User: The target is a bacterial SnoaL-like domain-containing protein.

Target sequence: MQQDPADIARASYLAYVRKDRAAIEALIGADFHFTSPLDNRLDRSTYFTRCWPNSETITDFQFVDVVVHGEQVFVVYEATTLGSRRFRNTERLTVRGGKIVEAEVYFGWSLPHDAPDGGYVTSVG

Starting minibinder sequence: MRRRSDEEAVELIADALEELYRRAGSKADREDVIKLARFLLRKAKESPGGGIEAVVDQVERLARFQNLPVDRAFVLEAVKRRYR

Here is the predicted structure of the unmutated complex.
Amino acid sequence: MQQDPADIARASYLAYVRKDRAAIEALIGADFHFTSPLDNRLDRSTYFTRCWPNSETITDFQFVDVVVHGEQVFVVYEATTLGSRRFRNTERLTVRGGKIVEAEVYFGWSLPHDAPDGGYVTSVG
Amino acid sequence: MRRRSDEEAVELIADALEELYRRAGSKADREDVIKLARFLLRKAKESPGGGIEAVVDQVERLARFQNLPVDRAFVLEAVKRRYR
Repeated sequence: MQQDPADIARASYLAYVRKDRAAIEALIGADFHFTSPLDNRLDRSTYFTRCWPNSETITDFQFVDVVVHGEQVFVVYEATTLGSRRFRNTERLTVRGGKIVEAEVYFGWSLPHDAPDGGYVTSVG
Repeated sequence: MRRRSDEEAVELIADALEELYRRAGSKADREDVIKLARFLLRKAKESPGGGIEAVVDQVERLARFQNLPVDRAFVLEAVKRRYR
């Protein structure tokens, strides 16, 4: 019996909050790839070297939406980090055979959202 | 030229982070900023070459990870003033 893909997705974010490497390793498949604006299709070992350490900076995730469509789980969340920074992202996770085998991160915006009228925020201050 | 001690480097990176966050309208707790600075210094030391450029890279990467819009030139100047 397969686990609910949404539960697998939620568990991966909880692992970040808990800094529980054993938990996240159990959730991620061997053929895993990771893509974000900062990283292009990293394999599992590179993800754990380059990206997983960011868990040290995460204090919380608040789920806005978790939507399952086929093998995909779309997660809209608001994250809180050390230094009280907050931001909203969307991630698309592929869950296959009870393991996360792909993650794509789509950066959203800082909270509060300070976009100027008709423009983009390109720098602070 | 002598390298700064780790504790001196952490304090200088923390000062640069506080300035960055202050200009972004954030009131960051100093304890949290110190934890971030230690994290960034560790990542910078793991980078080939190390030095101020590796620190600037890590500060910029952290800011982008937090969806904080930053200009690399601004980050470089903030760290450069603090680091030296």

All structures and changes in binding here are predictions, not measurements.

What does L62Y do? In the starting binder, Leu62 sits in helix 3 and makes no lasting contact with the target.

Expert: Computed binding goes up. Tyr62 rests against target Thr57 and hydrogen-bonds to it, so the longer, hydroxyl-tipped side chain probably bridges a gap that leucine cannot. This mutant becomes the parent sequence.

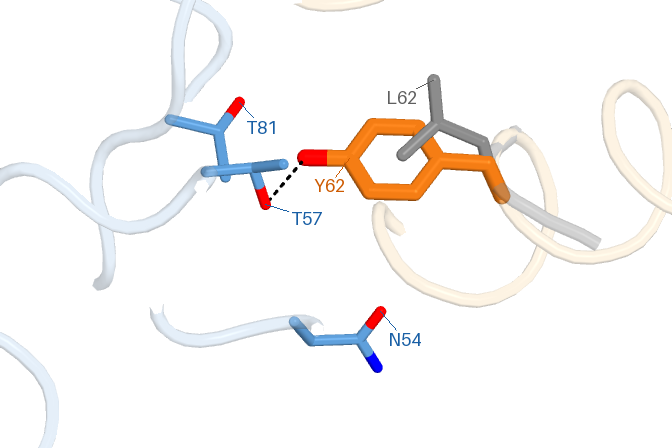
L62Y beside target Asn54, Thr57 and Thr81, with the old side chain in gray, the new one in orange and target residues in blue. Each close-up shows one of several predicted models, with close polar atoms joined by dashes; the text goes by what most predictions agree on, which may be fewer bonds.

User: What about Q66L? Gln66, in helix 3, hydrogen-bonds to target Thr81 and lies against Arg85 and Phe87.

Expert: The mutant scores far below the parent sequence. Leu66 touches target Thr81 and Arg85, bonding to the latter through its backbone, but its side chain cannot hydrogen-bond. Binder Asn67 also loses its bonds to target Arg88 and Asn89, so the cost may extend to the neighboring loop.

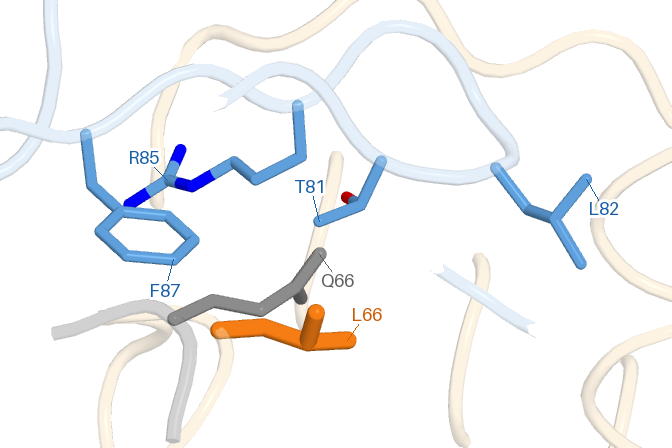
Q66L with target Thr81, Leu82, Arg85 and Phe87.

User: In helix 2, Asp32 touches target Leu82 and Gly83 and hydrogen-bonds to the Gly83 backbone. How does D32N fare?

Expert: It is predicted to be deleterious. Asn32 stays against target Leu82 but lets go of Gly83. Although similar in size, the neutral amide is probably a poorer partner for that backbone than the carboxylate.

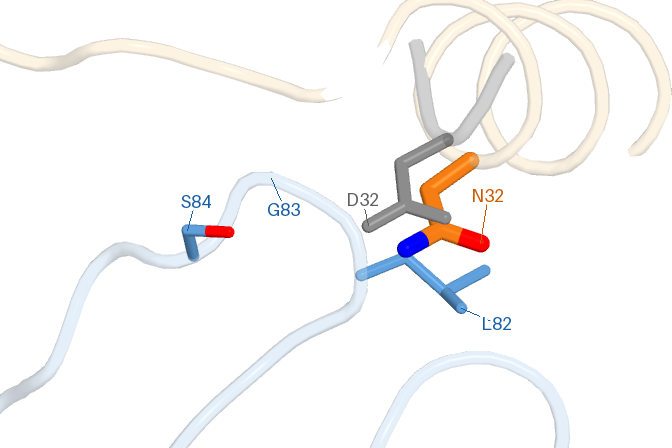
D32N near target Leu82, Gly83 and Ser84.

User: And D32L, replacing the same aspartate?

Expert: Computed binding goes down sharply. No reliable bound arrangement emerges, so the new contacts are unknown. Leucine's side chain cannot hydrogen-bond to target Gly83, which may be part of the reason.

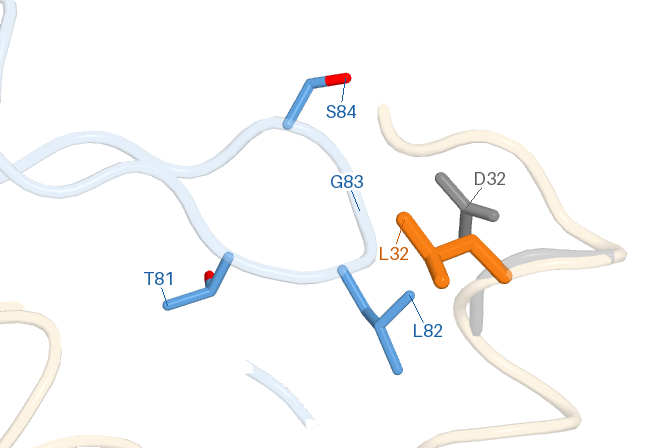
D32L laid onto the parent sequence's pose, beside target Thr81, Leu82, Gly83 and Ser84.

User: What if D32N and Q66L come together, replacing the side chains that bond to target Gly83 and Thr81?

Expert: The pair scores far below the parent sequence. Asn32 touches only target Leu82, Leu66 meets target Thr81 and Phe87, and binder Ala28 leaves target Gly83. The original hydrogen bonds are gone, and neither substitution appears to compensate for the other.

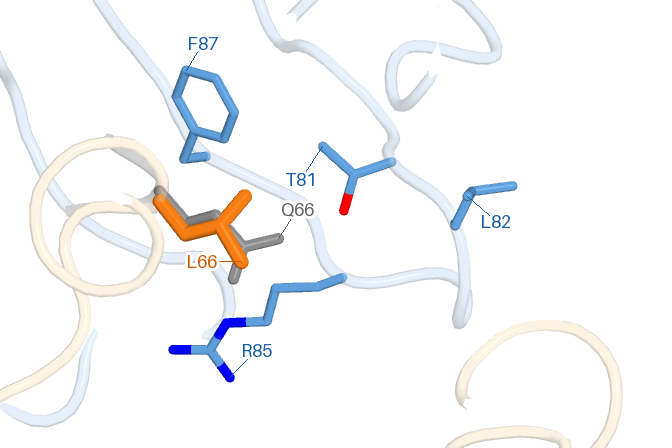
Q66L in the double mutant, with target Thr81, Leu82, Arg85 and Phe87.

User: How about K27S with R64L? Binder loop residue Lys27 has no stable partner, while Arg64 in helix 3 leans on target Leu38.

Expert: These are predicted to be neutral, and the parent sequence stays. Ser27 only grazes target Gly83, and Leu64 preserves the contact with target Leu38. That contact probably depends on the hydrocarbon part of the side chain more than on charge.

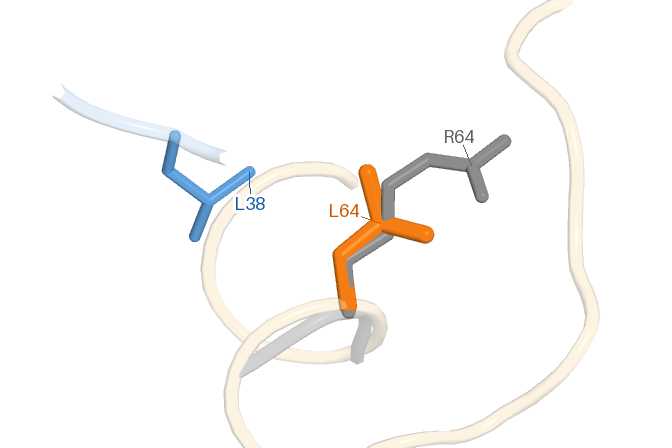
R64L next to target Leu38.

User: What do P69E and V70P do in the loop after helix 3? Pro69 lies along target Val121 through Val124, with a backbone-to-backbone hydrogen bond to Val124, and Val70 brushes target Ser123 and Val124.

Expert: Computed binding is essentially unchanged, and the pair is not kept. Neither new residue holds on to the target, which suggests that these contacts with its C-terminal tail contribute little.

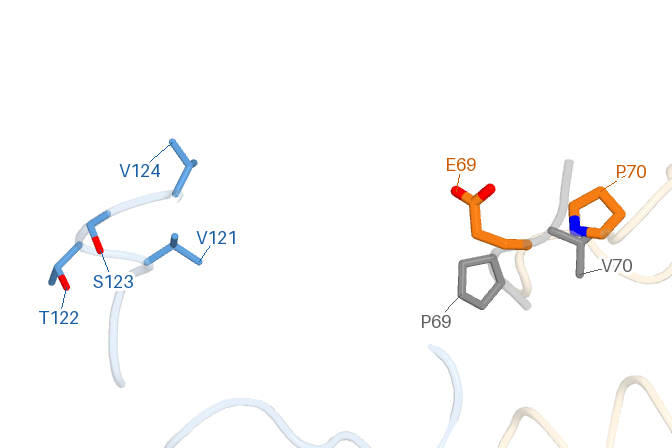
P69E and V70P alongside target Val121 through Val124.

User: And N67Q with V70I? Binder Asn67 nestles among target Phe87 and Phe107 through Ser110, hydrogen-bonding to Asn89 and the Arg88 backbone. Binder Val70 just skims the tail.

Expert: This mutant scores about level with the parent sequence, which is retained. Gln67 keeps most of those neighbors and the bond to target Asn89, though not the one to Arg88, while Ile70 remains peripheral. The site seems to accommodate a slightly longer amide.

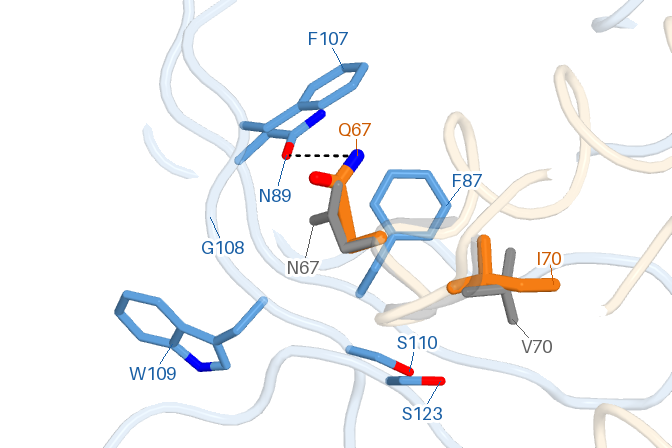
N67Q and V70I with target Phe87, Asn89, Phe107, Trp109 and Ser123.

User: What happens with L36Y, N67Y and L68E? Besides Asn67, this replaces Leu36 of helix 2, which touches target Thr57, and loop residue Leu68, which touches target Val124.

Expert: The combination is predicted to be strongly deleterious. The binder cannot be placed with confidence, so contacts offer no explanation. Tyrosine might crowd the site at position 67, but no substitution can be singled out.

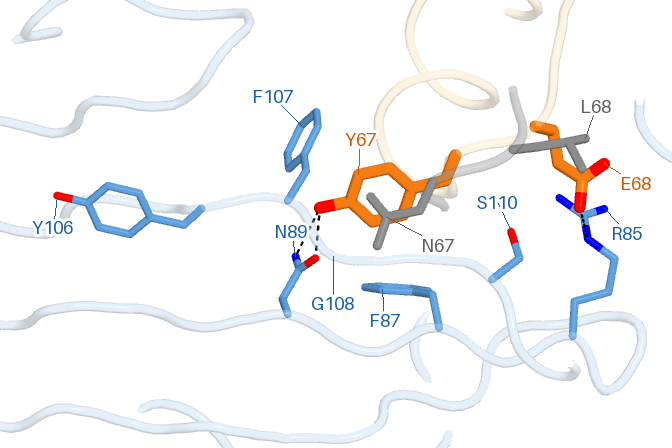
N67Y and L68E near target Arg85, Phe87, Asn89 and Phe107.

User: What about A24L with F39A? Ala24 in helix 1 lightly touches target Arg85 and Val124, and Phe39 in helix 2 covers target Pro53, Glu56 and Thr57.

Expert: Computed binding goes down steeply. The Leu24 backbone bonds to target Arg85, but Ala39 makes no lasting contact, and binder Ala28 and Asp32 lose target Gly83. Removing the aromatic ring from the target helix is a plausible cause, although A24L may contribute.

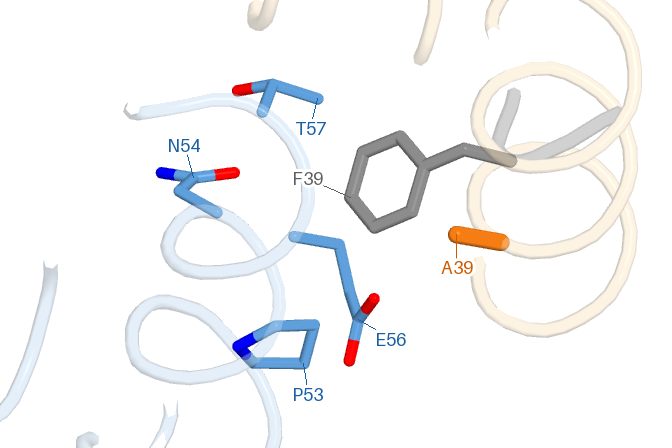
F39A opposite target Pro53, Asn54, Glu56 and Thr57.

User: Phe74, in binder helix 4, just reaches target Gly125. What does F74Y do?

Expert: It is predicted to be neutral and is not carried forward. Tyr74 has no persistent target contact, so the added hydroxyl probably finds nothing to engage.

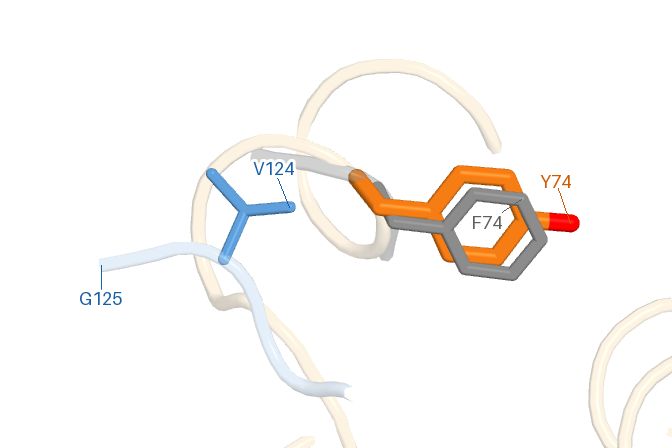
F74Y with target Val124 and Gly125.

User: How does F65Y with Q66E fare? In helix 3, Phe65 sits against target Asn54, Ile58 and Phe87, and its neighbor Gln66 bonds to target Thr81.

Expert: It scores far below the parent sequence. Tyr65 moves to target Leu38 and Phe107 and hydrogen-bonds to Ser36 and Asp39. Glu66 keeps the bond to target Thr81 and adds a salt bridge to Arg85. However, binder Asp32 and Tyr62 lose their bonds to target Gly83 and Thr57, so the new polar contacts may come at the expense of more useful ones.

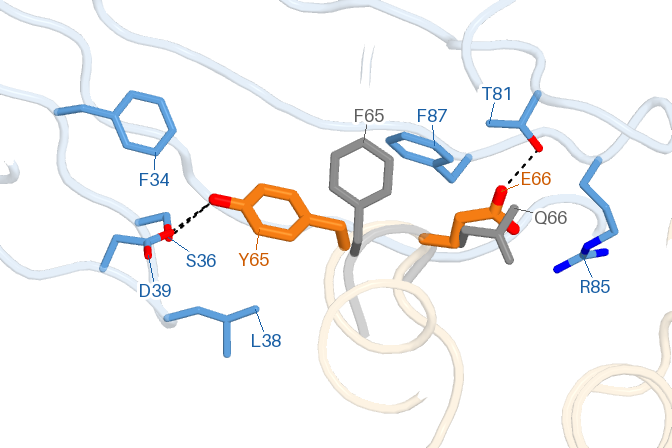
F65Y and Q66E with target Ser36, Asp39, Thr81, Arg85 and Phe87.

User: And R23Q, D32I and F65V? Arg23 in helix 1 touches target Val124, Asp32 bonds to target Gly83, and Phe65 meets target Asn54, Ile58 and Phe87.

Expert: Computed binding goes down a long way, and the binder shifts on the target. Gln23 is disengaged, Ile32 touches target Thr57 and Leu82 without the Gly83 bond, and Val65 makes only glancing contacts. Valine may be too short to replace the ring, but its effect cannot be separated from the others.

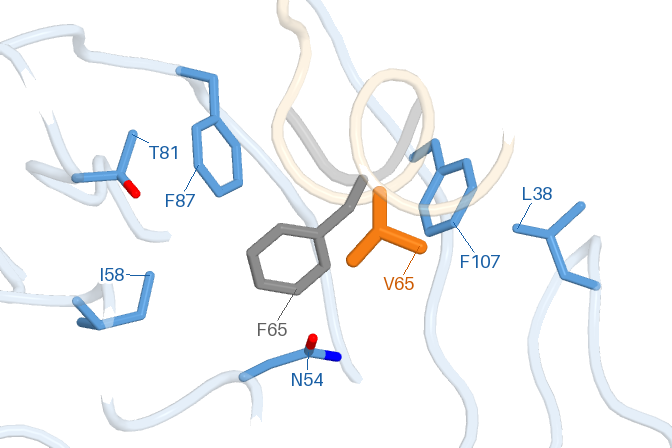
F65V among target Leu38, Asn54, Ile58, Phe87 and Phe107.

User: What if F65V comes with K43L and N67R? Lys43 in helix 2 bonds to the backbone of target Arg50, while binder Phe65 and Asn67 both touch target Phe87.

Expert: This is predicted to be highly deleterious. Arg67 keeps the bond to target Asn89, but Leu43 and Val65 hardly reach the target. The binder again shifts, and its Asp32 loses target Gly83. Both mutants with Val65 move, hinting that phenylalanine helps seat the binder.

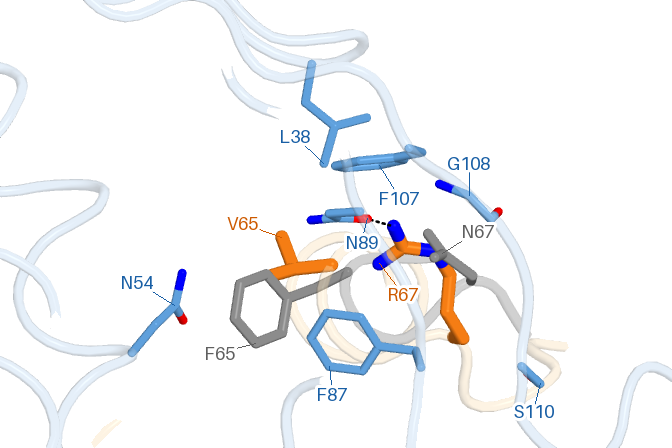
N67R and F65V with target Asn54, Phe87, Asn89 and Phe107.

User: What about Q66W with L68M? Gln66 bonds to target Thr81, and Leu68 rests on target Val124.

Expert: The mutant scores far below the parent sequence. Trp66 contacts target Thr81 and Phe87 without the hydrogen bond, and Met68 meets target Arg85. Binder Phe65 loses target Ile58 and Phe87, possibly because the bulky indole displaces it.

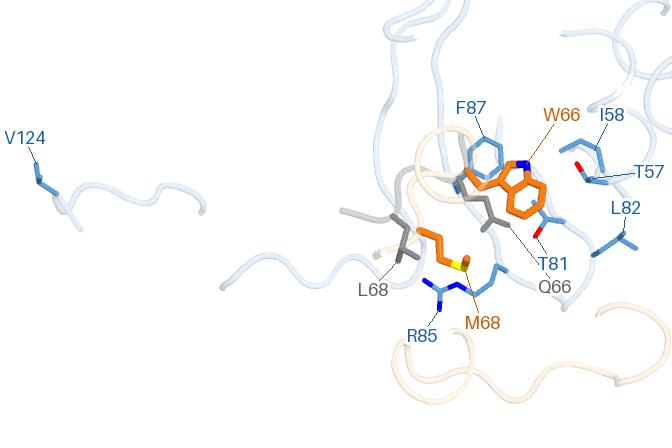
Q66W and L68M with target Ile58, Thr81, Arg85, Phe87 and Val124.

User: How do Q58E, Q66L and P69R fare together? Gln58 in helix 3 has no regular target partner, Gln66 bonds to target Thr81, and Pro69 follows the target's tail.

Expert: Computed binding goes up, and this mutant becomes the parent sequence. Arg69 forms a salt bridge with target Asp114. Leu66 fits against target Thr81, Arg85 and Phe87, and its backbone bonds to Ser110. Binder Glu58 has no settled contact. Since Q66L alone is predicted to be strongly deleterious, its effect seems to depend on its companions. The new salt bridge may hold the loop in a way that suits leucine, but neither P69R nor Q58E is tested alone.

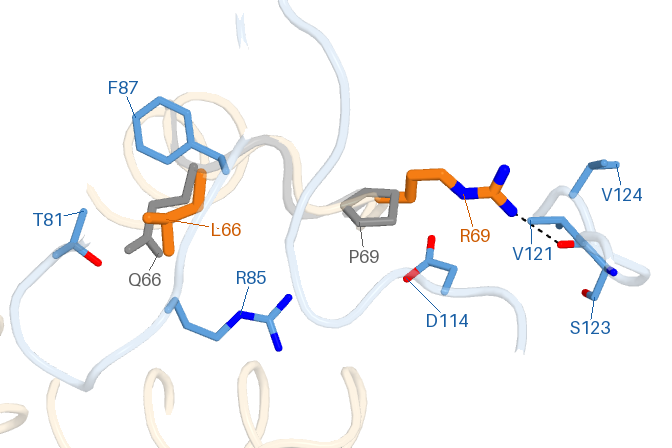
Q66L and P69R with target Thr81, Arg85, Phe87 and Asp114.

User: And K43M with Y83F? Binder Lys43 now only brushes target Arg50 and Asn54, and Tyr83 in helix 4 has no sustained target contact.

Expert: The pair is predicted to be beneficial and is carried forward. Met43 lies against target Pro53, while Phe83 stays out of the interface. Elsewhere, binder Glu58 gains a salt bridge to target Arg50, and binder Lys35 touches target Leu82. Flexible, nonpolar methionine plausibly suits the proline ring, though an indirect contribution from Y83F remains possible.

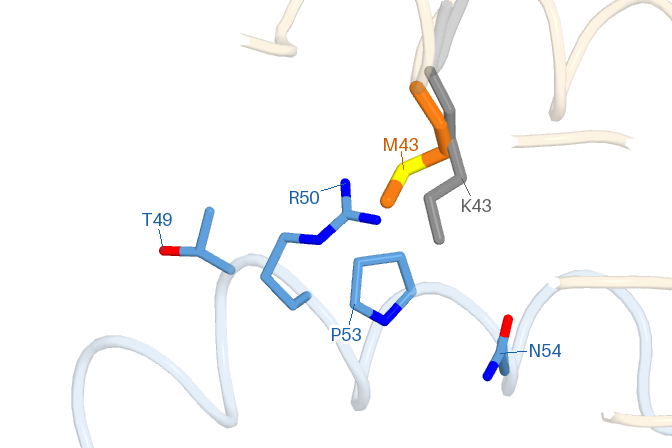
K43M beside target Thr49, Arg50, Pro53 and Asn54.

User: Which design is best overall?

Expert: The one carrying K43M, Q58E, L62Y, Q66L, P69R and Y83F. It scores far above the starting binder, and its interface is predicted with confidence.

Final sequence: MRRRSDEEAVELIADALEELYRRAGSKADREDVIKLARFLLRMAKESPGGGIEAVVDEVERYARFLNLRVDRAFVLEAVKRRFR

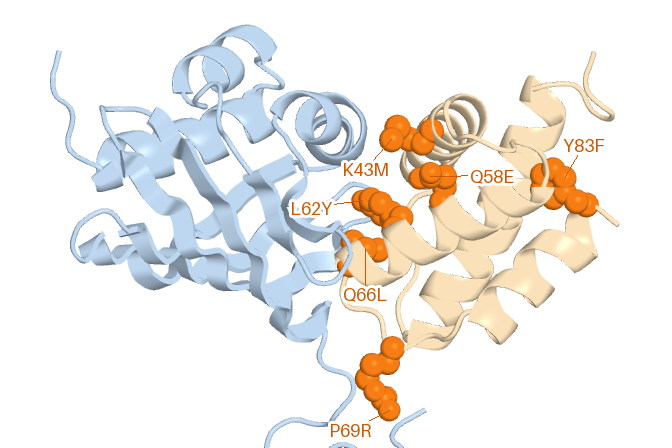
The final complex, with the target in pale blue, the binder in pale orange and side chains that differ from the start as orange spheres.

User: What does this target want from a binder?

Expert: The predictions favor aromatic side chains around target Pro53 through Ile58: binder Phe39, Phe65 and Tyr62, which also hydrogen-bonds to target Thr57. L62Y is the only gain traced to a single substitution. They also favor well-placed polar groups, namely aspartate at binder position 32 for the backbone of target Gly83, and an amide at 67 for target Asn89.

In combination, they favor Met43 against target Pro53 and complementary charges, with binder Glu58 facing target Arg50 and binder Arg69 facing target Asp114. Position 66 suits glutamine, with leucine favored only alongside Q58E and P69R. Binder positions 27, 64, 70 and 74 tolerate the substitutions tried, and contacts with the target's tail appear dispensable.

The predictions argue against replacing binder Asp32. Less directly, from combined substitutions, they also disfavor shrinking Phe39 or Phe65, placing very bulky residues at 66 or 67, and adding polar contacts that cost the hydrogen bonds to target Gly83 and Thr57.